# Antibody Fv variants against a bacterial DUF1330 domain-containing protein

Target sequence: MRYARAIIGTHRNRPLHDFMPDSAPAYLIGHITIKDEAKWARYRAGVPATLEPWGGELVFRGRRAAVLAGHHDATDTVVLRFPDLASLQGWFNSSAYQALIPVREQAADVVLVAYES

Starting Fv, with each chain numbered sequentially: VH: EVQLVQSGAEVKKPGSSVKVSCKASGGDFSYSIISWVRQAPGQGLEWMGAILPLVDKTNYAQKFQGRVTITADESTSTAYMELSSLRSEDTAVYYCARLDLGRPDSNYWGQGTLVTVSS VL: NFMLTQPHSVSESPGKTVTISCTRSSGSIGSMAVQWYQQRPGSAPTTVIYENSQRPSGVPDRFSGSIDSSSNSASLTISGLKTEDEADYYCQSSDSGIFAYVFGGGTKLTVL

Backbone model:
């Protein structure tokens, strides 16, 4: 949950407790099986601009080297970090990101999961 | 500094086509979602479709599928909307609207283009 | 597919507060960002609220937007009404997954 901080008071004193604590970072983990490399490259070129207003950062991108236990069919994984869950949700629901979803779906099969920390 | 300048008013006969242009200035045109929205006299806003040049993708409202074509020319930073098989019910002001991917506050509108369809 | 329903018209006196509702027919109002546009007669629309509750630079803080999940609606609230606020107001959201804009039918605000 993204929670707005309320600052009460001015020079003198803020009310006893009008500030909200900082939220913990939230993470999006995407597991990706690419179907069309050219469309995937175009999708990827658009994503960074959509992240910026929401404070989203790419913190990991990798190709599967091995499955050490269990099953995992996806070949690529990305991890994005956001200041809080509300920011992640706002990004995902933004008009800017949603405009990329049609090409994303033509480009790859993805599983996108949001995590709290 | 973002501006959208549309082509001038047009009078068309039923059965013909119209192509309206929308020249964008400022920002990076490839990263702009350009939507086309029309408004018949005394009526509300009606979304027709959009293009995002970066991903070479157009989307059309179902009502206009088959009659509308939206294109973009990145070298001139210009989007186009062509509507075919015109009828009197297509008389409207046609707007382009722009949203830049990195600027959620950037939803700017062109000045509108009146298209009148009359015999 | 969903519809956004707005009252056809609202009116209120200068200095008072008006709220314009925008109810989504199916799916969650919170699943996509809601924008609000103001359109004066003969003019192109301008954005007064984006991303549910944010104001573009230059829009007075007497304009505010909100989401209510229990009624599945968005609201535009204009306090301290001025005669210059007399206009048509449209809400807009997007159909997720296929990215298509959906506009409400519009609300004519009269400031008496």
């Amino acid at each position: 949950m993204r929670y707005a901080r309320a600052i009460i008071g001015t020079h003198r004193n803020r009310p006893l407790h009008d500030f909200m604590p900082d939220s913990a970072p939230a993470y999006l983990i995407g597991h990706i099986t690419i179907k069309d490399e050219a469309k995937w490259a175009r999708y990827r070129a658009g994503v960074p601009a959509t992240l910026e207003p929401w404070g989203g950062e790419l913190v990991f991108r990798g190709r599967r080297a091995a499955v050490l236990a269990g099953h995992h069919d996806a070949t690529d994984t990305v991890v994005l970090r956001f200041p809080d869950l509300a920011s992640l949700q706002g990004w995902f629901n933004s008009s800017a990101y949603q405009a990329l979803i049609p090409v994303r779906e033509q480009a790859a099969d993805v599983v996108l999961v949001a995590y709290e920390s | 500094e973002v501006q959208l300048v549309q082509s001038g008013a047009e009078v068309k006969k039923p059965g013909s086509s119209v192509k309206v242009s929308c020249k964008a200035s400022g920002g990076d045109f490839s990263y702009s979602i350009i939507s086309w929205v029309r408004q018949a006299p005394g009526q509300g806003l009606e979304w027709m479709g959009a293009i995002l040049p970066l991903v070479d993708k157009t989307n059309y409202a179902q009502k206009f599928q088959g009659r509308v074509t939206i294109t973009a020319d990145e070298s001139t930073s210009t989007a186009y909307m062509e509507l075919s098989s015109l009828r009197s019910e297509d008389t409207a002001v046609y707007y382009c609207a722009r949203l830049d991917l990195g600027r959620p506050d950037s939803n700017y509108w062109g000045q509108g283009t009146l298209v009148t369809v009359s015999s | 597919n969903f519809m956004l329903t707005q009252p056809h018209s609202v009116s209120e006196s200068p200095g008072k507060t008006v709220t314009i509702s925008c109810t989504r027919s199916s799916g969650s109002i919170g699943s996509m960002a809601v924008q609000w546009y103001q359109q004066r007669p003969g003019s192109a629309p301008t954005t007064v609220i984006y991303e549910n509750s944010q104001r573009p630079s230059g829009v007075p803080d007497r304009f505010s937007g909100s989401i209510d999940s229990s009624s599945n609606s968005a609201s535009l609230t204009i306090s301290g009404l001025k005669t210059e606020d007399e206009a048509d107001y449209y809400c807009q959201s997007s159909d997720s997954g296929i990215f298509a804009y959906v506009f409400g039918g519009g609300t004519k605000l009269t400031v008496l």

Structures and outcomes here are computed rather than measured, with each change judged by how a structure prediction model scores the interface.

## Heavy Y31L and light S96T

The mutant combining heavy Y31L and light S96T scores far below the starting design, which remains the incumbent. Heavy Y31, in CDR-H1, hydrogen-bonds to the backbone of target A45 and rests against target A49, while light S96, in CDR-L3, only grazes target Q98. The mutant cannot be placed reliably on the target. Losing the tyrosine's ring and hydroxyl is a plausible cause, but the two changes are not separated.

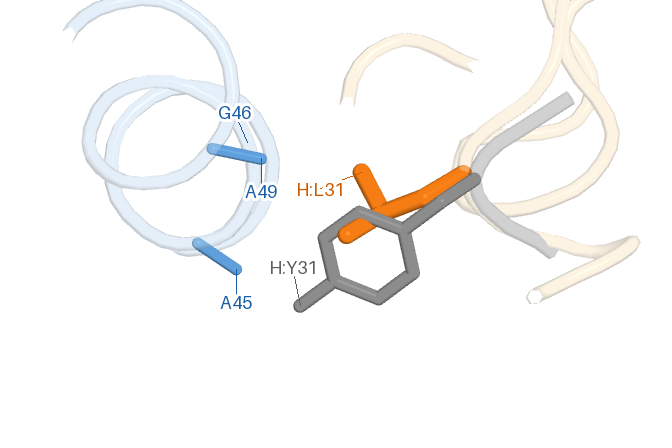
Heavy Y31L laid onto the incumbent's pose, with the old side chain in gray, the new one in orange and target A45, G46 and A49 in blue. In every panel, a dashed line is a polar contact in that particular model; some don't hold up in repeat predictions, and the text doesn't count them.

## Light S31F

Predicted binding is much weaker with light S31F. The serine, in CDR-L1, makes only marginal contact with target N93, but nearby light G30 and A33 both hydrogen-bond to that residue through their backbones. The mutant has no dependable bound structure. A bulky ring may keep this loop from approaching closely enough to form those bonds.

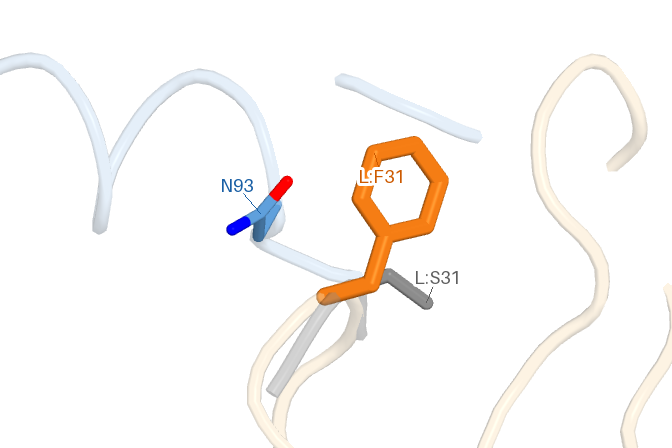
Light S31F laid onto the incumbent's pose beside target N93.

## Heavy L101A and light F99R

Together, heavy L101A and light F99R are predicted to impair binding severely. Heavy L101, in CDR-H3, lies against target T50 and A96, and light F99, in CDR-L3, covers target S95, Q98 and A99. Alanine removes nonpolar bulk, while arginine brings charge to a helical surface previously met by a ring. Either could explain why the model finds no convincing placement.

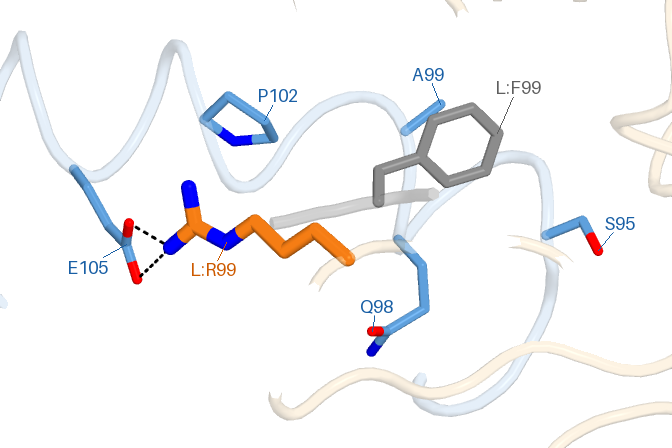
Light F99R with target S95, Q98, A99, P102 and E105.

## Light M32N

Light M32N scores above the starting design and becomes the incumbent. In CDR-L1, methionine simply leans on target Q98, whereas asparagine hydrogen-bonds to it. Hydrogen bonds also appear from light Q35 to target S95 and from light S96 to target Q98. The shorter, polar amide seems a better partner for glutamine and may let neighboring side chains settle against the helix.

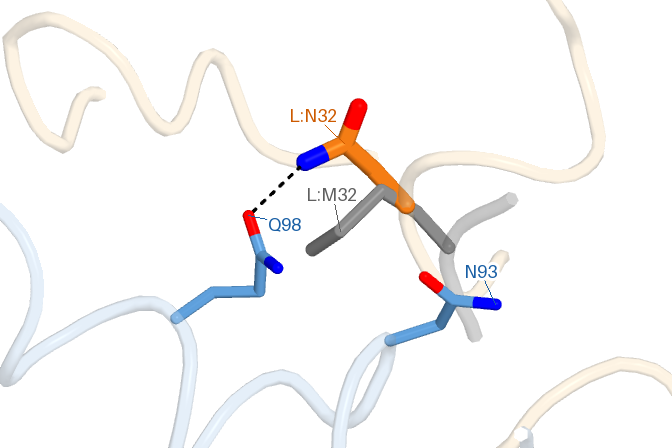
Light M32N with target N93 and Q98.

## Heavy L54F and light E51Y

Pairing heavy L54F with light E51Y gives a mutant far inferior to the incumbent by the score. Heavy L54, in CDR-H2, touches target A45 and hydrogen-bonds through its backbone to target R42. Light E51, in CDR-L2, sits against target W54 and S94. Both changes put larger aromatic groups at existing contacts, so crowding is possible, but the mutant's placement is too uncertain to locate the problem.

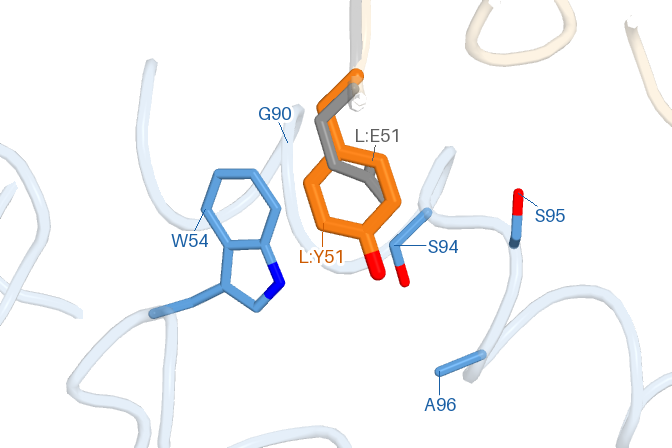
Light E51Y laid onto the incumbent's pose near target W54, G90, S94, S95 and A96.

## Light F99R

On its own, light F99R scores far below the incumbent. The phenylalanine now contacts target Q98, A99 and P102. Arginine keeps only the proline contact and adds a salt bridge to target E105, which apparently cannot make up for the ring's coverage of the helix. This change could account for the earlier result with heavy L101A, leaving the alanine's own effect unknown.

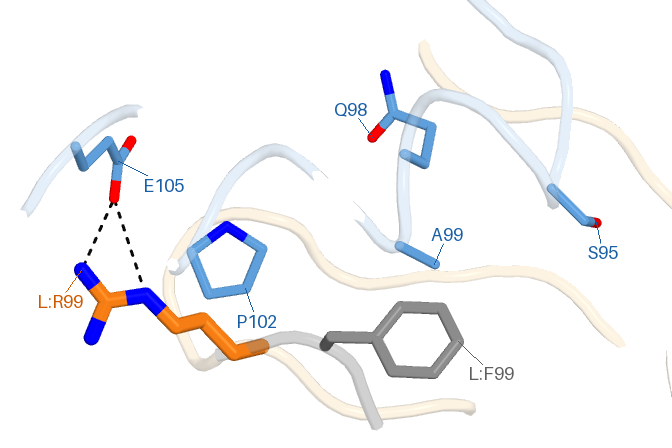
Light F99R beside target S95, Q98, A99, P102 and E105.

## Light S96Y

Light S96Y makes predicted binding weaker. Serine both touches target Q98 and hydrogen-bonds to it. Tyrosine lies against target Q98 and I101 but loses the bond, and light F99 also loses contact with target Q98. The small residue probably holds its hydroxyl at a bonding distance that tyrosine overshoots.

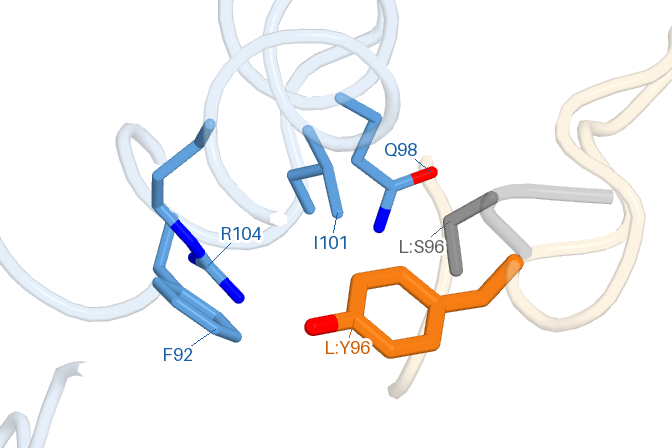
Light S96Y with target F92, Q98, I101 and R104.

## Heavy L101Y

By the score, heavy L101Y is far inferior to the incumbent. Leucine fits against target T50 and A96. With tyrosine, the Fv adopts a different pose, in which the new residue touches target S95 and uses its backbone to hydrogen-bond to target S95 and A96. The larger side chain may not fit the leucine's site, so these bonds likely reflect a less favorable docking arrangement.

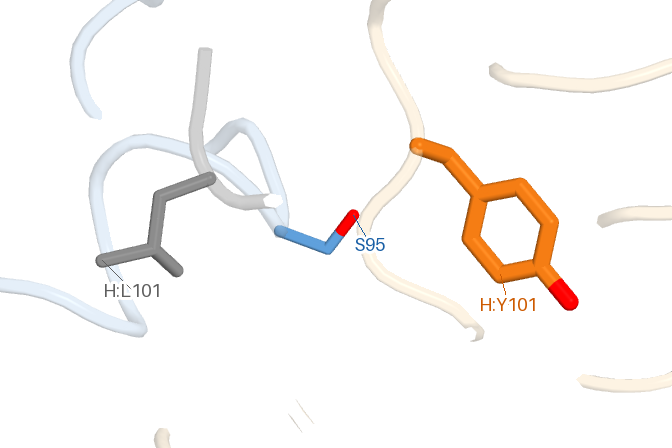
Heavy L101Y near target S95, with the incumbent laid onto the mutant's pose.

## Heavy Y31M

Heavy Y31M is predicted to impair binding greatly. In the incumbent, the tyrosine rests on target A49; methionine instead meets target R42 as the pose shifts. Heavy D28 gains a salt bridge to target R42, and heavy L52 and L54 reach target P102 and V103, respectively. However, heavy V55, L99 and L101 lose their respective contacts with target R42, S95 and A96. The ring may keep the heavy chain in register, which also fits the mutant containing heavy Y31L.

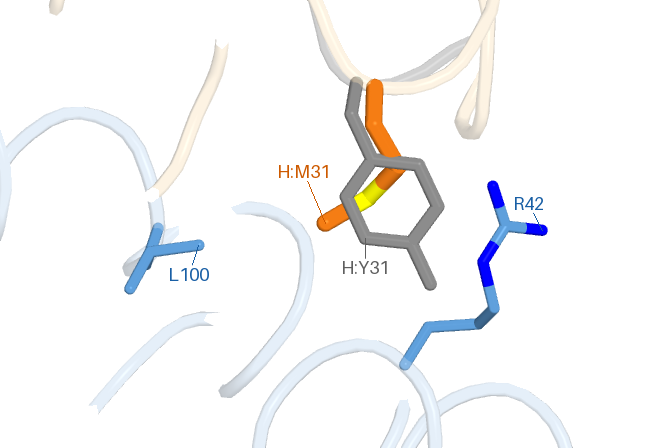
Heavy Y31M near target R42 and L100, with the incumbent laid onto the mutant's pose.

## Light G97L and light I98K

Predicted binding is stronger with light G97L and I98K, and both CDR-L3 changes enter the incumbent. At light position 97, a glancing contact with target E105 gives way to equally faint ones with target I101 and P102. Light I98 brushes target P102, while the lysine has no consistent partner. Elsewhere, light E51 gains a hydrogen bond to the backbone of target S95, and light F99 leaves target Q98. The changed residues' own contacts do not explain the gain, and neither can be credited alone.

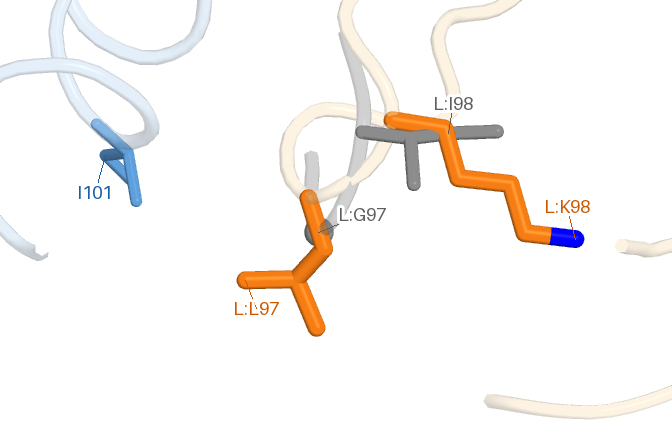
Light G97L and I98K with target I101.

## Heavy L52N and light Q35L

The mutant with heavy L52N and light Q35L scores about level with the incumbent and is not kept. Heavy L52, in CDR-H2, skims target A99 and L100, whereas asparagine hydrogen-bonds to the backbone of target A99. In CDR-L1, leucine gives up the bond from light Q35 to target S95. The pose shifts, bringing heavy S30 and Y31 into hydrogen bonds with target R42, while heavy Y31, V55 and L99 lose earlier packing contacts. Gains and losses may roughly cancel.

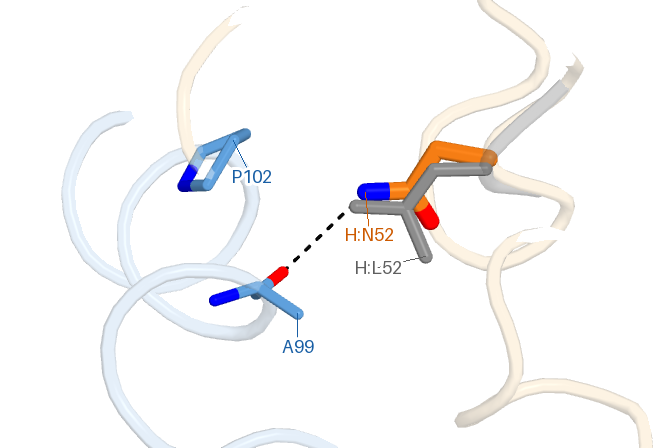
Heavy L52N near target A99 and P102, with the incumbent laid onto the mutant's pose.

## Heavy K57L

Heavy K57L is predicted to improve binding and is carried forward. The lysine, in CDR-H2, hardly reaches target P102, while leucine settles against it. Proline offers a nonpolar ring, which probably suits a branched hydrocarbon better than a flexible, charged side chain.

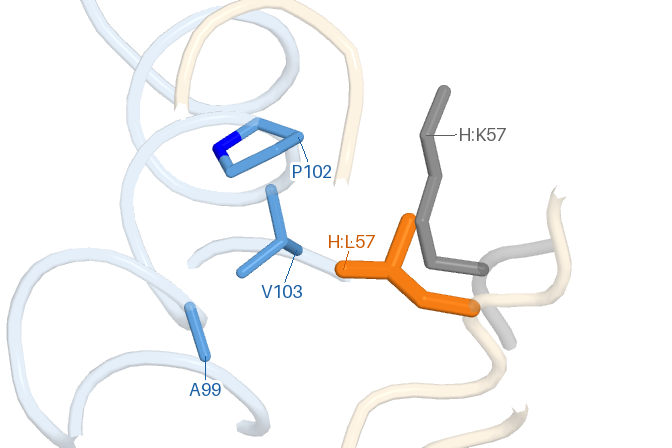
Heavy K57L with target A99, P102 and V103.

## Light S96Y on the updated incumbent

In this background, light S96Y scores below the incumbent. Serine already contacts both target Q98 and I101, so tyrosine adds no partner and forfeits the hydrogen bond to target Q98. The same outcome in two backgrounds supports the inference that this bond matters.

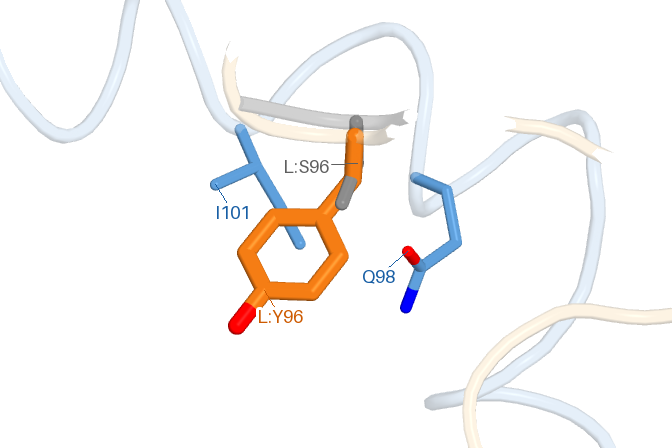
Light S96Y beside target Q98 and I101.

## Light S31Q and light E51Y

With light S31Q and E51Y, predicted binding is far weaker. Glutamine, like the serine it replaces, only grazes target N93 and Q98. Tyrosine retains the glutamate's contacts with target W54 and S94 and adds target G90 and N93, but loses the hydrogen bonds to the side chain and backbone of target S95. Light A33 also parts from target S94. Those losses make light E51Y the likelier cause, although it is never tested alone.

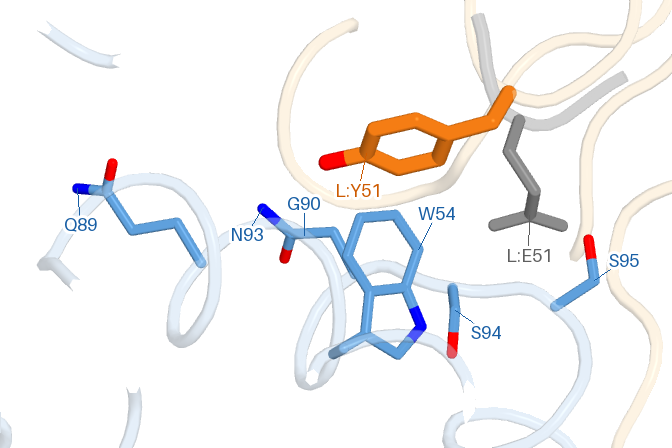
Light E51Y with target W54, Q89, G90, N93, S94 and S95.

## Light S31G

Light S31G leaves predicted binding essentially unchanged, and the incumbent stands. Glycine and serine both make only slight contact with target N93 and Q98. The serine side chain therefore appears dispensable, while the phenylalanine result suggests limited tolerance for bulk.

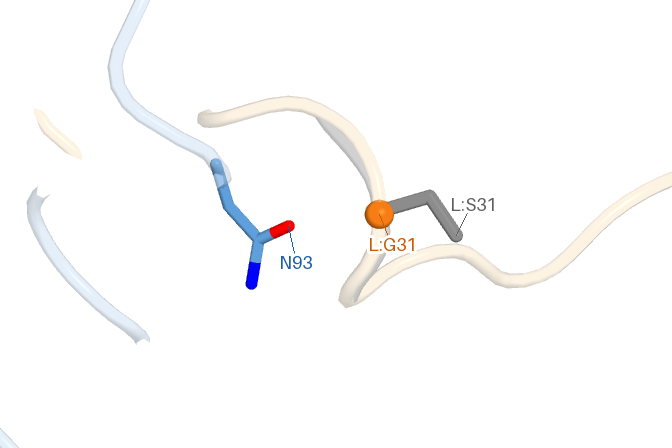
Light S31G beside target N93.

## Light M32N, G97L and I98K with heavy K57L

The best design overall carries these four changes, scores far above the start and has a confidently predicted interface.

Final Fv: VH: EVQLVQSGAEVKKPGSSVKVSCKASGGDFSYSIISWVRQAPGQGLEWMGAILPLVDLTNYAQKFQGRVTITADESTSTAYMELSSLRSEDTAVYYCARLDLGRPDSNYWGQGTLVTVSS VL: NFMLTQPHSVSESPGKTVTISCTRSSGSIGSNAVQWYQQRPGSAPTTVIYENSQRPSGVPDRFSGSIDSSSNSASLTISGLKTEDEADYYCQSSDSLKFAYVFGGGTKLTVL

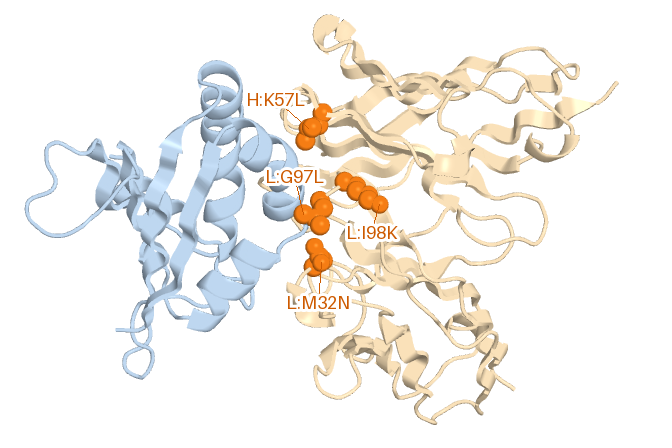
The final complex, with the target in pale blue, the binder in pale orange and side chains that differ from the start as orange spheres.

The predictions favor precise polar pairing along target N93 to Q98. The backbones of light G30 and A33 hold target N93, light Q35 and E51 hydrogen-bond to target S95, and the compact polar side chains of light N32 and S96 engage target Q98.

Around that stretch, they favor nonpolar coverage of the helices. Light F99 and heavy I33 meet target A99, heavy L57 meets target P102, and heavy V55 reaches target L100 and V103. Heavy L99, L101 and P104 rest on target S95, A96 and P53, respectively, and the aromatic heavy Y31 sits at target A45 and A49. Among these, single changes support tyrosine at heavy 31, leucine at heavy 57 and 101, and phenylalanine at light 99.

The predictions argue against large aromatics at light 31, light 96, heavy 101 and probably light 51, and against arginine at light 99. A new salt bridge or hydrogen bond is not expected to strengthen binding here if it costs the existing packing or pose.